User: A loop phenylalanine stands out amid the acidic side chains at this site on an S24 family peptidase from Gammaproteobacteria.

The target is: MLGTIEDKSPILVDVGITDFVDEGAYVFTWLQHLFVKRVQIHDAEHYLLVSDNKSFEPQKARMEDVHFQAKVLGAWNFRKL

The starting antibody Fv is: VH: EVQLVESGGGLVQPGGSLRLSCAASGFTFSDYYMSWVRQAPGKGLEWVSVIYDDGSTYYADSVKGRFTISRHNSKNTLYLQMNSLRAEDTAVYYCARTTKYFAVWGQGTTVTVSS VL: DIVMTQSPSFLSASVGDRVTITCRASQGIYRSRFAWYQQKPGKAPKLLIYAASRLQSGVPSRFSGSGSGTEFTLTISSLQPEDFATYYCQQSQHKTSTTFGQGTKLEIK

Modelled complex:
């Protein structure tokens, strides 16, 4: 299932994936804010939320606090059209 | 020091009722999903019920309509109200802290349904 | 509902043996929704492996999990006396229900 192109930077998402399937980038809410980040399983009760920005700190989040909206399939690059 | 302690098990006649309690400590209880899992003597594990942090509840078909899971967050306590008990409900009942998995378990409380 | 079938139901093996337990699901399970548990007599179950292949804290490295879709395996690479237990697989594909396999009892000769 292909997703919806989102606002600032076009991304291709699968809105049919609303659960963690495997490590990858996701659209999700956490602490009442919307994020697009890479998500890993940290342990049996936590995800690790990882920014592509290397100046970042990875954030540990409880699994029940993360609500997945879609999985990112790729980014749409204007120049490649 | 995360702990879950079940209580309220005992001997009850078929058709009777019993309420189990699970006292939680060492974590922020209201932040977690909670489940009941049971094990009949000599048998495997059977999931019974879950209560989510938003208050929604789900039940195994074998207990639906007879059992009610609930929680009292300010008392750090999970409950299972069991009505219309049957012999096949005889089991050790565990409470468990729940995500996609059951990472923290109590030691269980025994329910025996017998005439 | 998703039926989880373990094989074998009973297994007898010697210390040092490699042991493999298989869990088959009646429909596909995300790896992230699959786990293994160990239960010793008279004790509560203990999470052993989560997300199909991730070891829970404190679990010895001789345990490993693999598989995807409808077939998952638990392997003990060199059996130890303390591994005498019953092992259960578990799926949580949907938030509305969870099921366990029927269990595999491992006896050590």

How do they meet?

Model: The light chain lies against that residue, F20, and against D19 and I41, while the heavy chain reaches A44, E45, R62 and M63. All structures and binding outcomes here are computed, not measured. Numbering is sequential along each chain; antibody residues are marked heavy or light, and the rest are the target's. Each variant is compared with the template, the best design so far.

User: What is the expected affinity change for heavy Y to D at position 33, K to E at 100 and V to T at 104, plus light Y to S at 50?

Model: A large predicted decrease, with no reliable pose. In the template, heavy Y33 rests on E64, heavy K100 pairs with D19, and light Y50 covers I41, D43 and A44. Putting acids beside acids and removing that ring could both hurt.

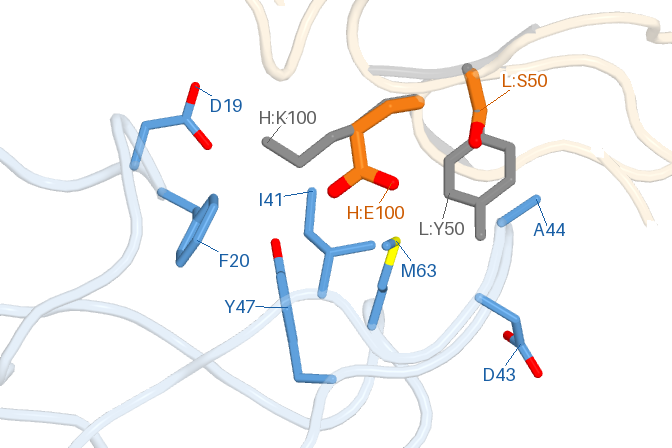
Heavy K100E and light Y50S are overlaid on the template pose near D19, I41 and A44, with old side chains gray, new ones orange and target residues blue. Each close-up shows one of several predicted models, with close polar atoms joined by dashes; the text goes by what most predictions agree on, which may be fewer bonds.

User: Is the variant with heavy Y to L at 32 and R to K at 97, plus light S to T at 32 and Y to A at 50, a stronger binder?

Model: No, it is predicted to be far weaker and finds no convincing placement. It alters heavy R97's salt bridge partner for E45 and light S32's fit against F20, and again removes the light Y50 ring. No single change can be blamed.

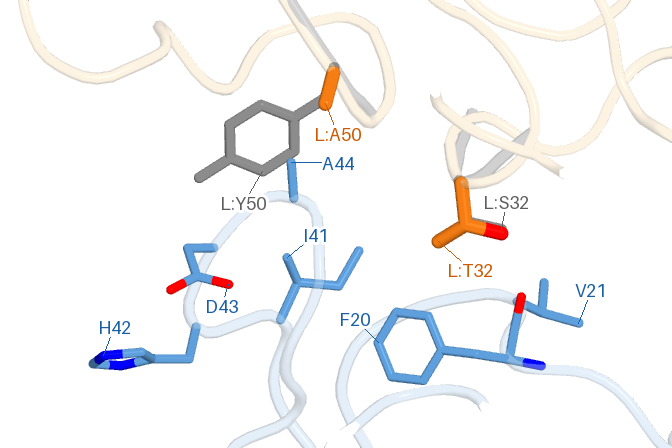
Light S32T and Y50A are overlaid on the template pose near F20, I41 and A44.

User: What would you expect from light Y to N at position 30?

Model: Stronger binding, probably. The tyrosine in CDR-L1 only leans on V21. Asparagine keeps that contact and hydrogen-bonds to D19 and the F20 backbone, so a small amide seems to suit this loop. This becomes the template.

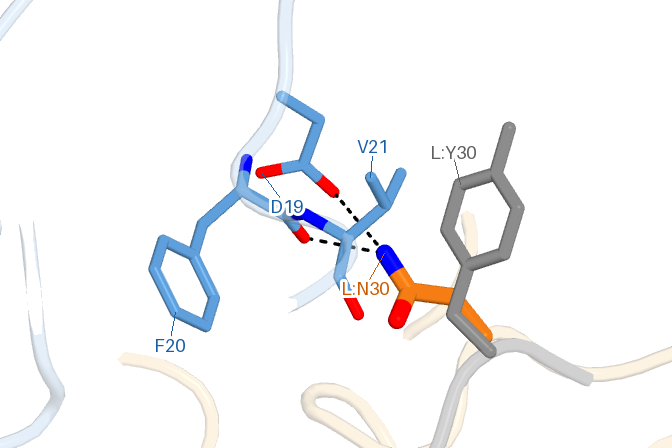
Light Y30N is shown with D19, F20 and V21.

User: How does affinity respond to heavy Y to S at 101, with light N to T at 30 and R to K at 33?

Model: It is predicted to fall. Light K33 preserves the salt bridge to D19, but light T30 lacks the asparagine's hydrogen bonds. Heavy S101 only grazes A44, where tyrosine packs against A44 and M63, and heavy K100 loses its bond to Y47. Any of these losses may contribute.

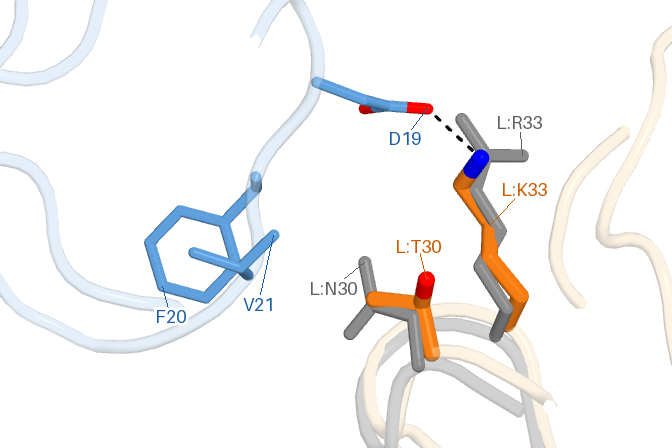
Light N30T and R33K are shown with D19, F20 and V21.

User: Does light A to I at position 51 make a stronger binder?

Model: No, a weaker one in the predictions. Alanine hardly reaches I41, whereas isoleucine presses against F20 and I41. Despite gains elsewhere, heavy T99 and Y101 lose their hold on A44, suggesting that the bulk shifts the antibody.

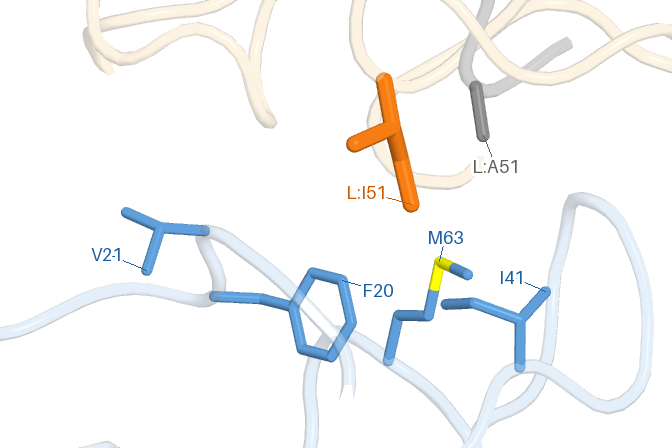
Light A51I is shown with F20, V21, I41 and M63.

User: What should I expect from heavy K to I at position 100?

Model: Weaker binding, likely. Isoleucine still lies against M63 but cannot make lysine's hydrogen bond to Y47, and light N30's bonds also disappear. This CDR-H3 position appears to need a polar tip as well as a hydrocarbon stem.

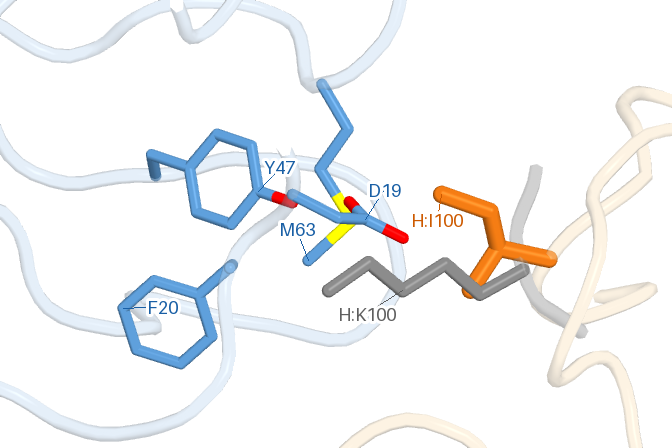
Heavy K100I is shown with D19, F20, Y47 and M63.

User: What is the expected affinity change for heavy T to S at 99 and A to T at 103, with light I to V at 29 and H to L at 94?

Model: A predicted increase, making this the template. Heavy S99 keeps the bond to the A44 backbone. Heavy T103 adds packing on A44 and a hydrogen bond to E45, which alanine merely rests against. Neither light position touches the target steadily, and light N30's hydrogen bonds drop out. The new hydroxyl may help, but it is not tested alone.

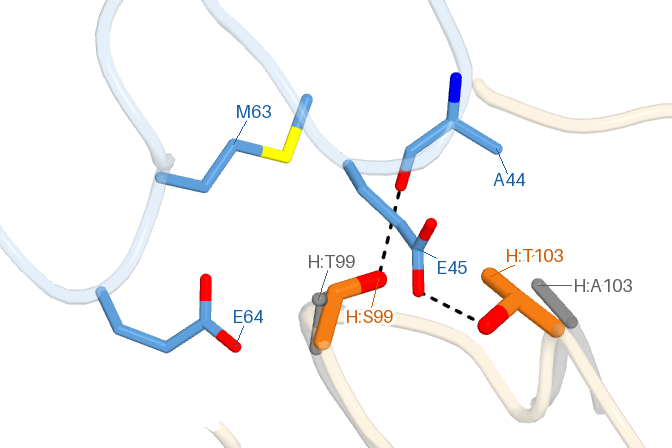
Heavy T99S and A103T are shown with A44, E45, M63 and E64.

User: Is binding stronger with heavy T to V at 98, plus light N to A at 30, Y to S at 50 and R to N at 54?

Model: No, it is modelled as far weaker, without a dependable pose. Heavy T98 and light N30 only brush the target in this template, but light Y50 and R54 both pack against I41, and R54 bonds to its backbone. Shortening both plausibly removes the support for that strand.

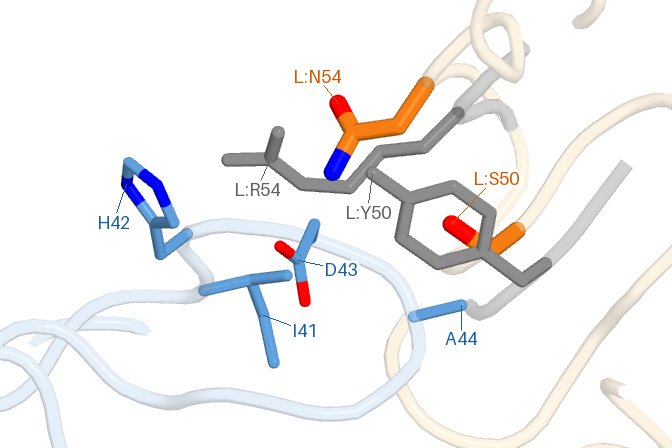
Light Y50S and R54N are overlaid on the template pose near I41, H42, D43 and A44.

User: What would you expect from light K to D at position 95?

Model: Roughly unchanged binding is expected. Neither side chain makes lasting target contact from CDR-L3. Heavy D53 gains a salt bridge to R62 and light N30 a bond to D19, without clear benefit, so the template stays.

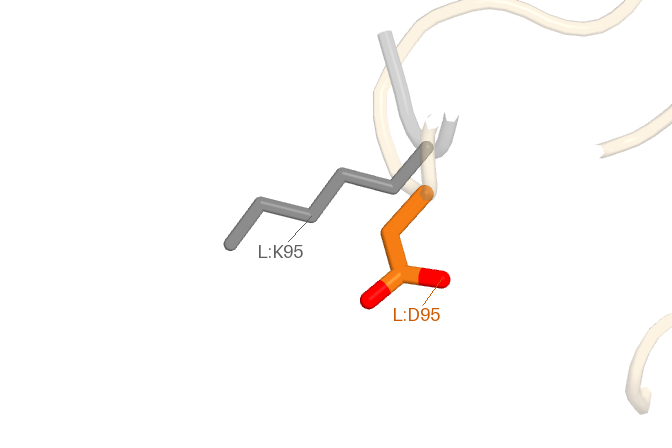
Light K95D is shown, with no target residue close enough to draw.

User: What happens to affinity with heavy Y to L at position 101?

Model: A large predicted drop. Tyrosine packs against A44, which leucine scarcely reaches. Heavy S99 and T103 also lose contacts with A44, and heavy K100 its bond to Y47. The ring probably braces much of CDR-H3.

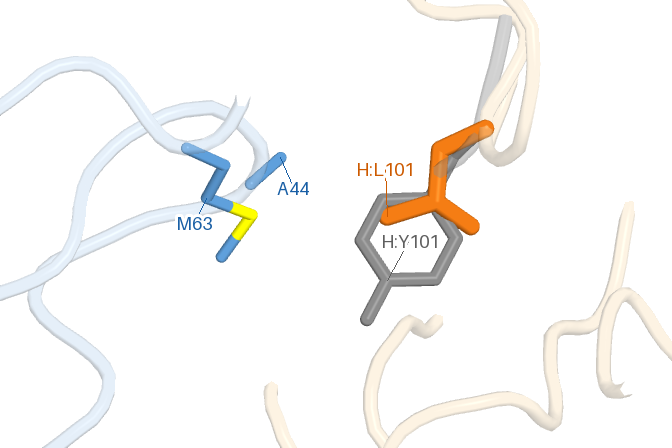
Heavy Y101L is shown with A44 and M63.

User: Is heavy Y to K at position 52 a stronger binder?

Model: Yes, it is predicted to be stronger and becomes the template. Neither residue in CDR-H2 touches the target consistently, though neighboring heavy D53 gains a salt bridge to R62. That bridge also appears in variants that do not improve, so the contacts leave the gain unexplained.

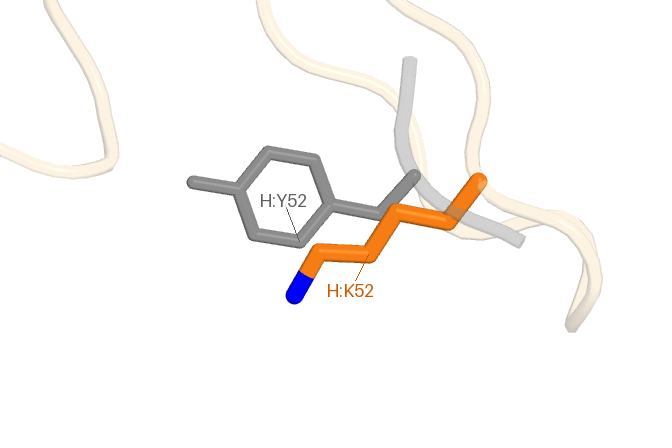
Heavy Y52K is shown, with no target residue close enough to draw.

User: What would you expect from light S to A at 32, T to G at 96 and T to S at 98?

Model: Probably stronger binding, and all three carry forward. Light A32 gives up serine's bond to the F20 backbone but still packs on F20. Light N30 regains its own bond to that backbone and its contact with V21, and heavy K100 settles against Y47. The other two positions make no steady contact, and the credit cannot be divided.

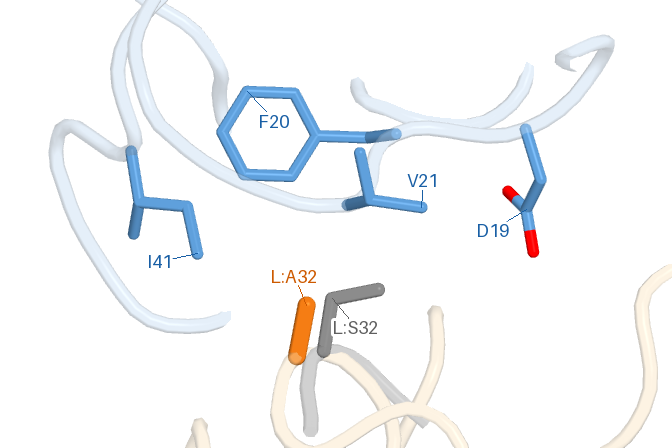
Light S32A is shown with D19, F20, V21 and I41.

User: What is the expected affinity change for heavy S to T at position 56?

Model: None to speak of is predicted. Neither residue engages the target, so the extra methyl presumably has little to act on. The template stays.

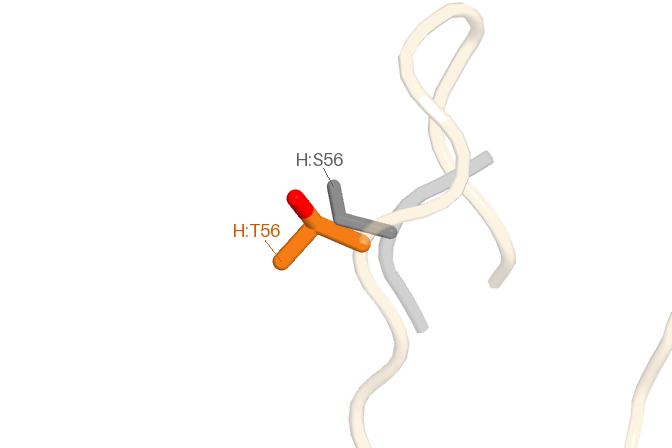
Heavy S56T is shown, with no target residue close enough to draw.

User: Does heavy D to G at 31, with light R to I at 33 and Y to S at 50, bind more strongly?

Model: No, the prediction is far weaker binding and no trustworthy pose. The changes remove heavy D31's salt bridge to R62, light R33's to D19, and the light Y50 ring. Their separate costs are unknown.

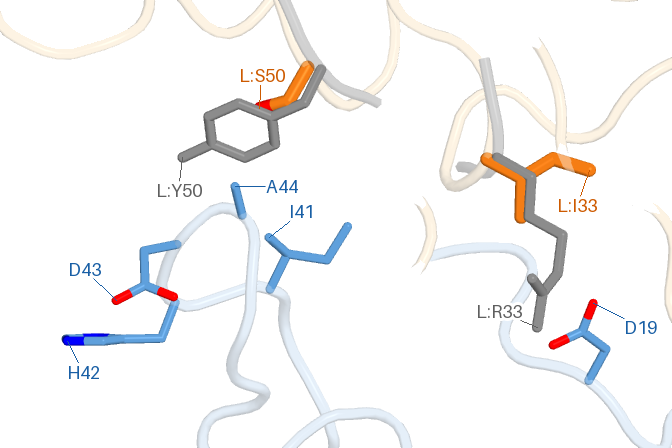
Light Y50S and R33I are overlaid on the template pose near D19, I41 and A44.

User: What would you expect from light Y to F at position 50?

Model: About the same predicted binding, leaving the template in place. Phenylalanine covers I41, D43 and A44 as tyrosine does, although light R54 stops packing on I41. The hydroxyl at this framework position looks dispensable.

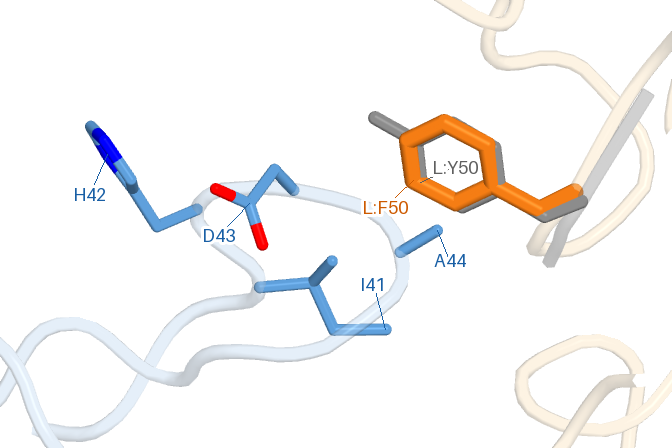
Light Y50F is shown with I41, H42, D43 and A44.

User: Which design comes out best?

Model: The current template, predicted to bind far better than the start. It carries heavy K52, S99 and T103, and light V29, N30, A32, L94, G96 and S98.

Its sequence is: VH: EVQLVESGGGLVQPGGSLRLSCAASGFTFSDYYMSWVRQAPGKGLEWVSVIKDDGSTYYADSVKGRFTISRHNSKNTLYLQMNSLRAEDTAVYYCARTSKYFTVWGQGTTVTVSS VL: DIVMTQSPSFLSASVGDRVTITCRASQGVNRARFAWYQQKPGKAPKLLIYAASRLQSGVPSRFSGSGSGTEFTLTISSLQPEDFATYYCQQSQLKGSSTFGQGTKLEIK

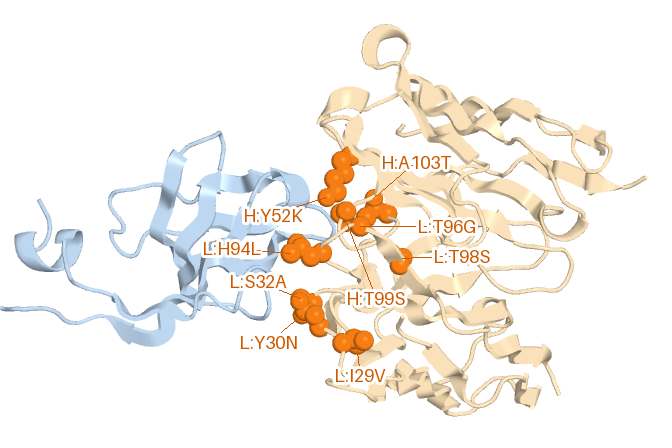
The whole final complex shows the target pale blue, the binder pale orange and the side chains that differ from the start as orange spheres.

User: So what does this target want?

Model: The predictions favor aromatic rings around A44: tyrosine at heavy 101, and tyrosine or phenylalanine at light 50. They favor lysine at heavy 100 for D19, Y47 and M63, and a small amide at light 30 for the F20 loop. The best design also has hydroxyls at heavy 99 and 103 by A44 and E45, light R54 on I41, and complementary charges: light R33 with D19, heavy R97 with E45, and heavy D31 with R62.

They disfavor bulk at light 51, isoleucine at heavy 100 and leucine at heavy 101. Shrinking light 50 also looks risky, since every such variant loses its pose, though always alongside other changes.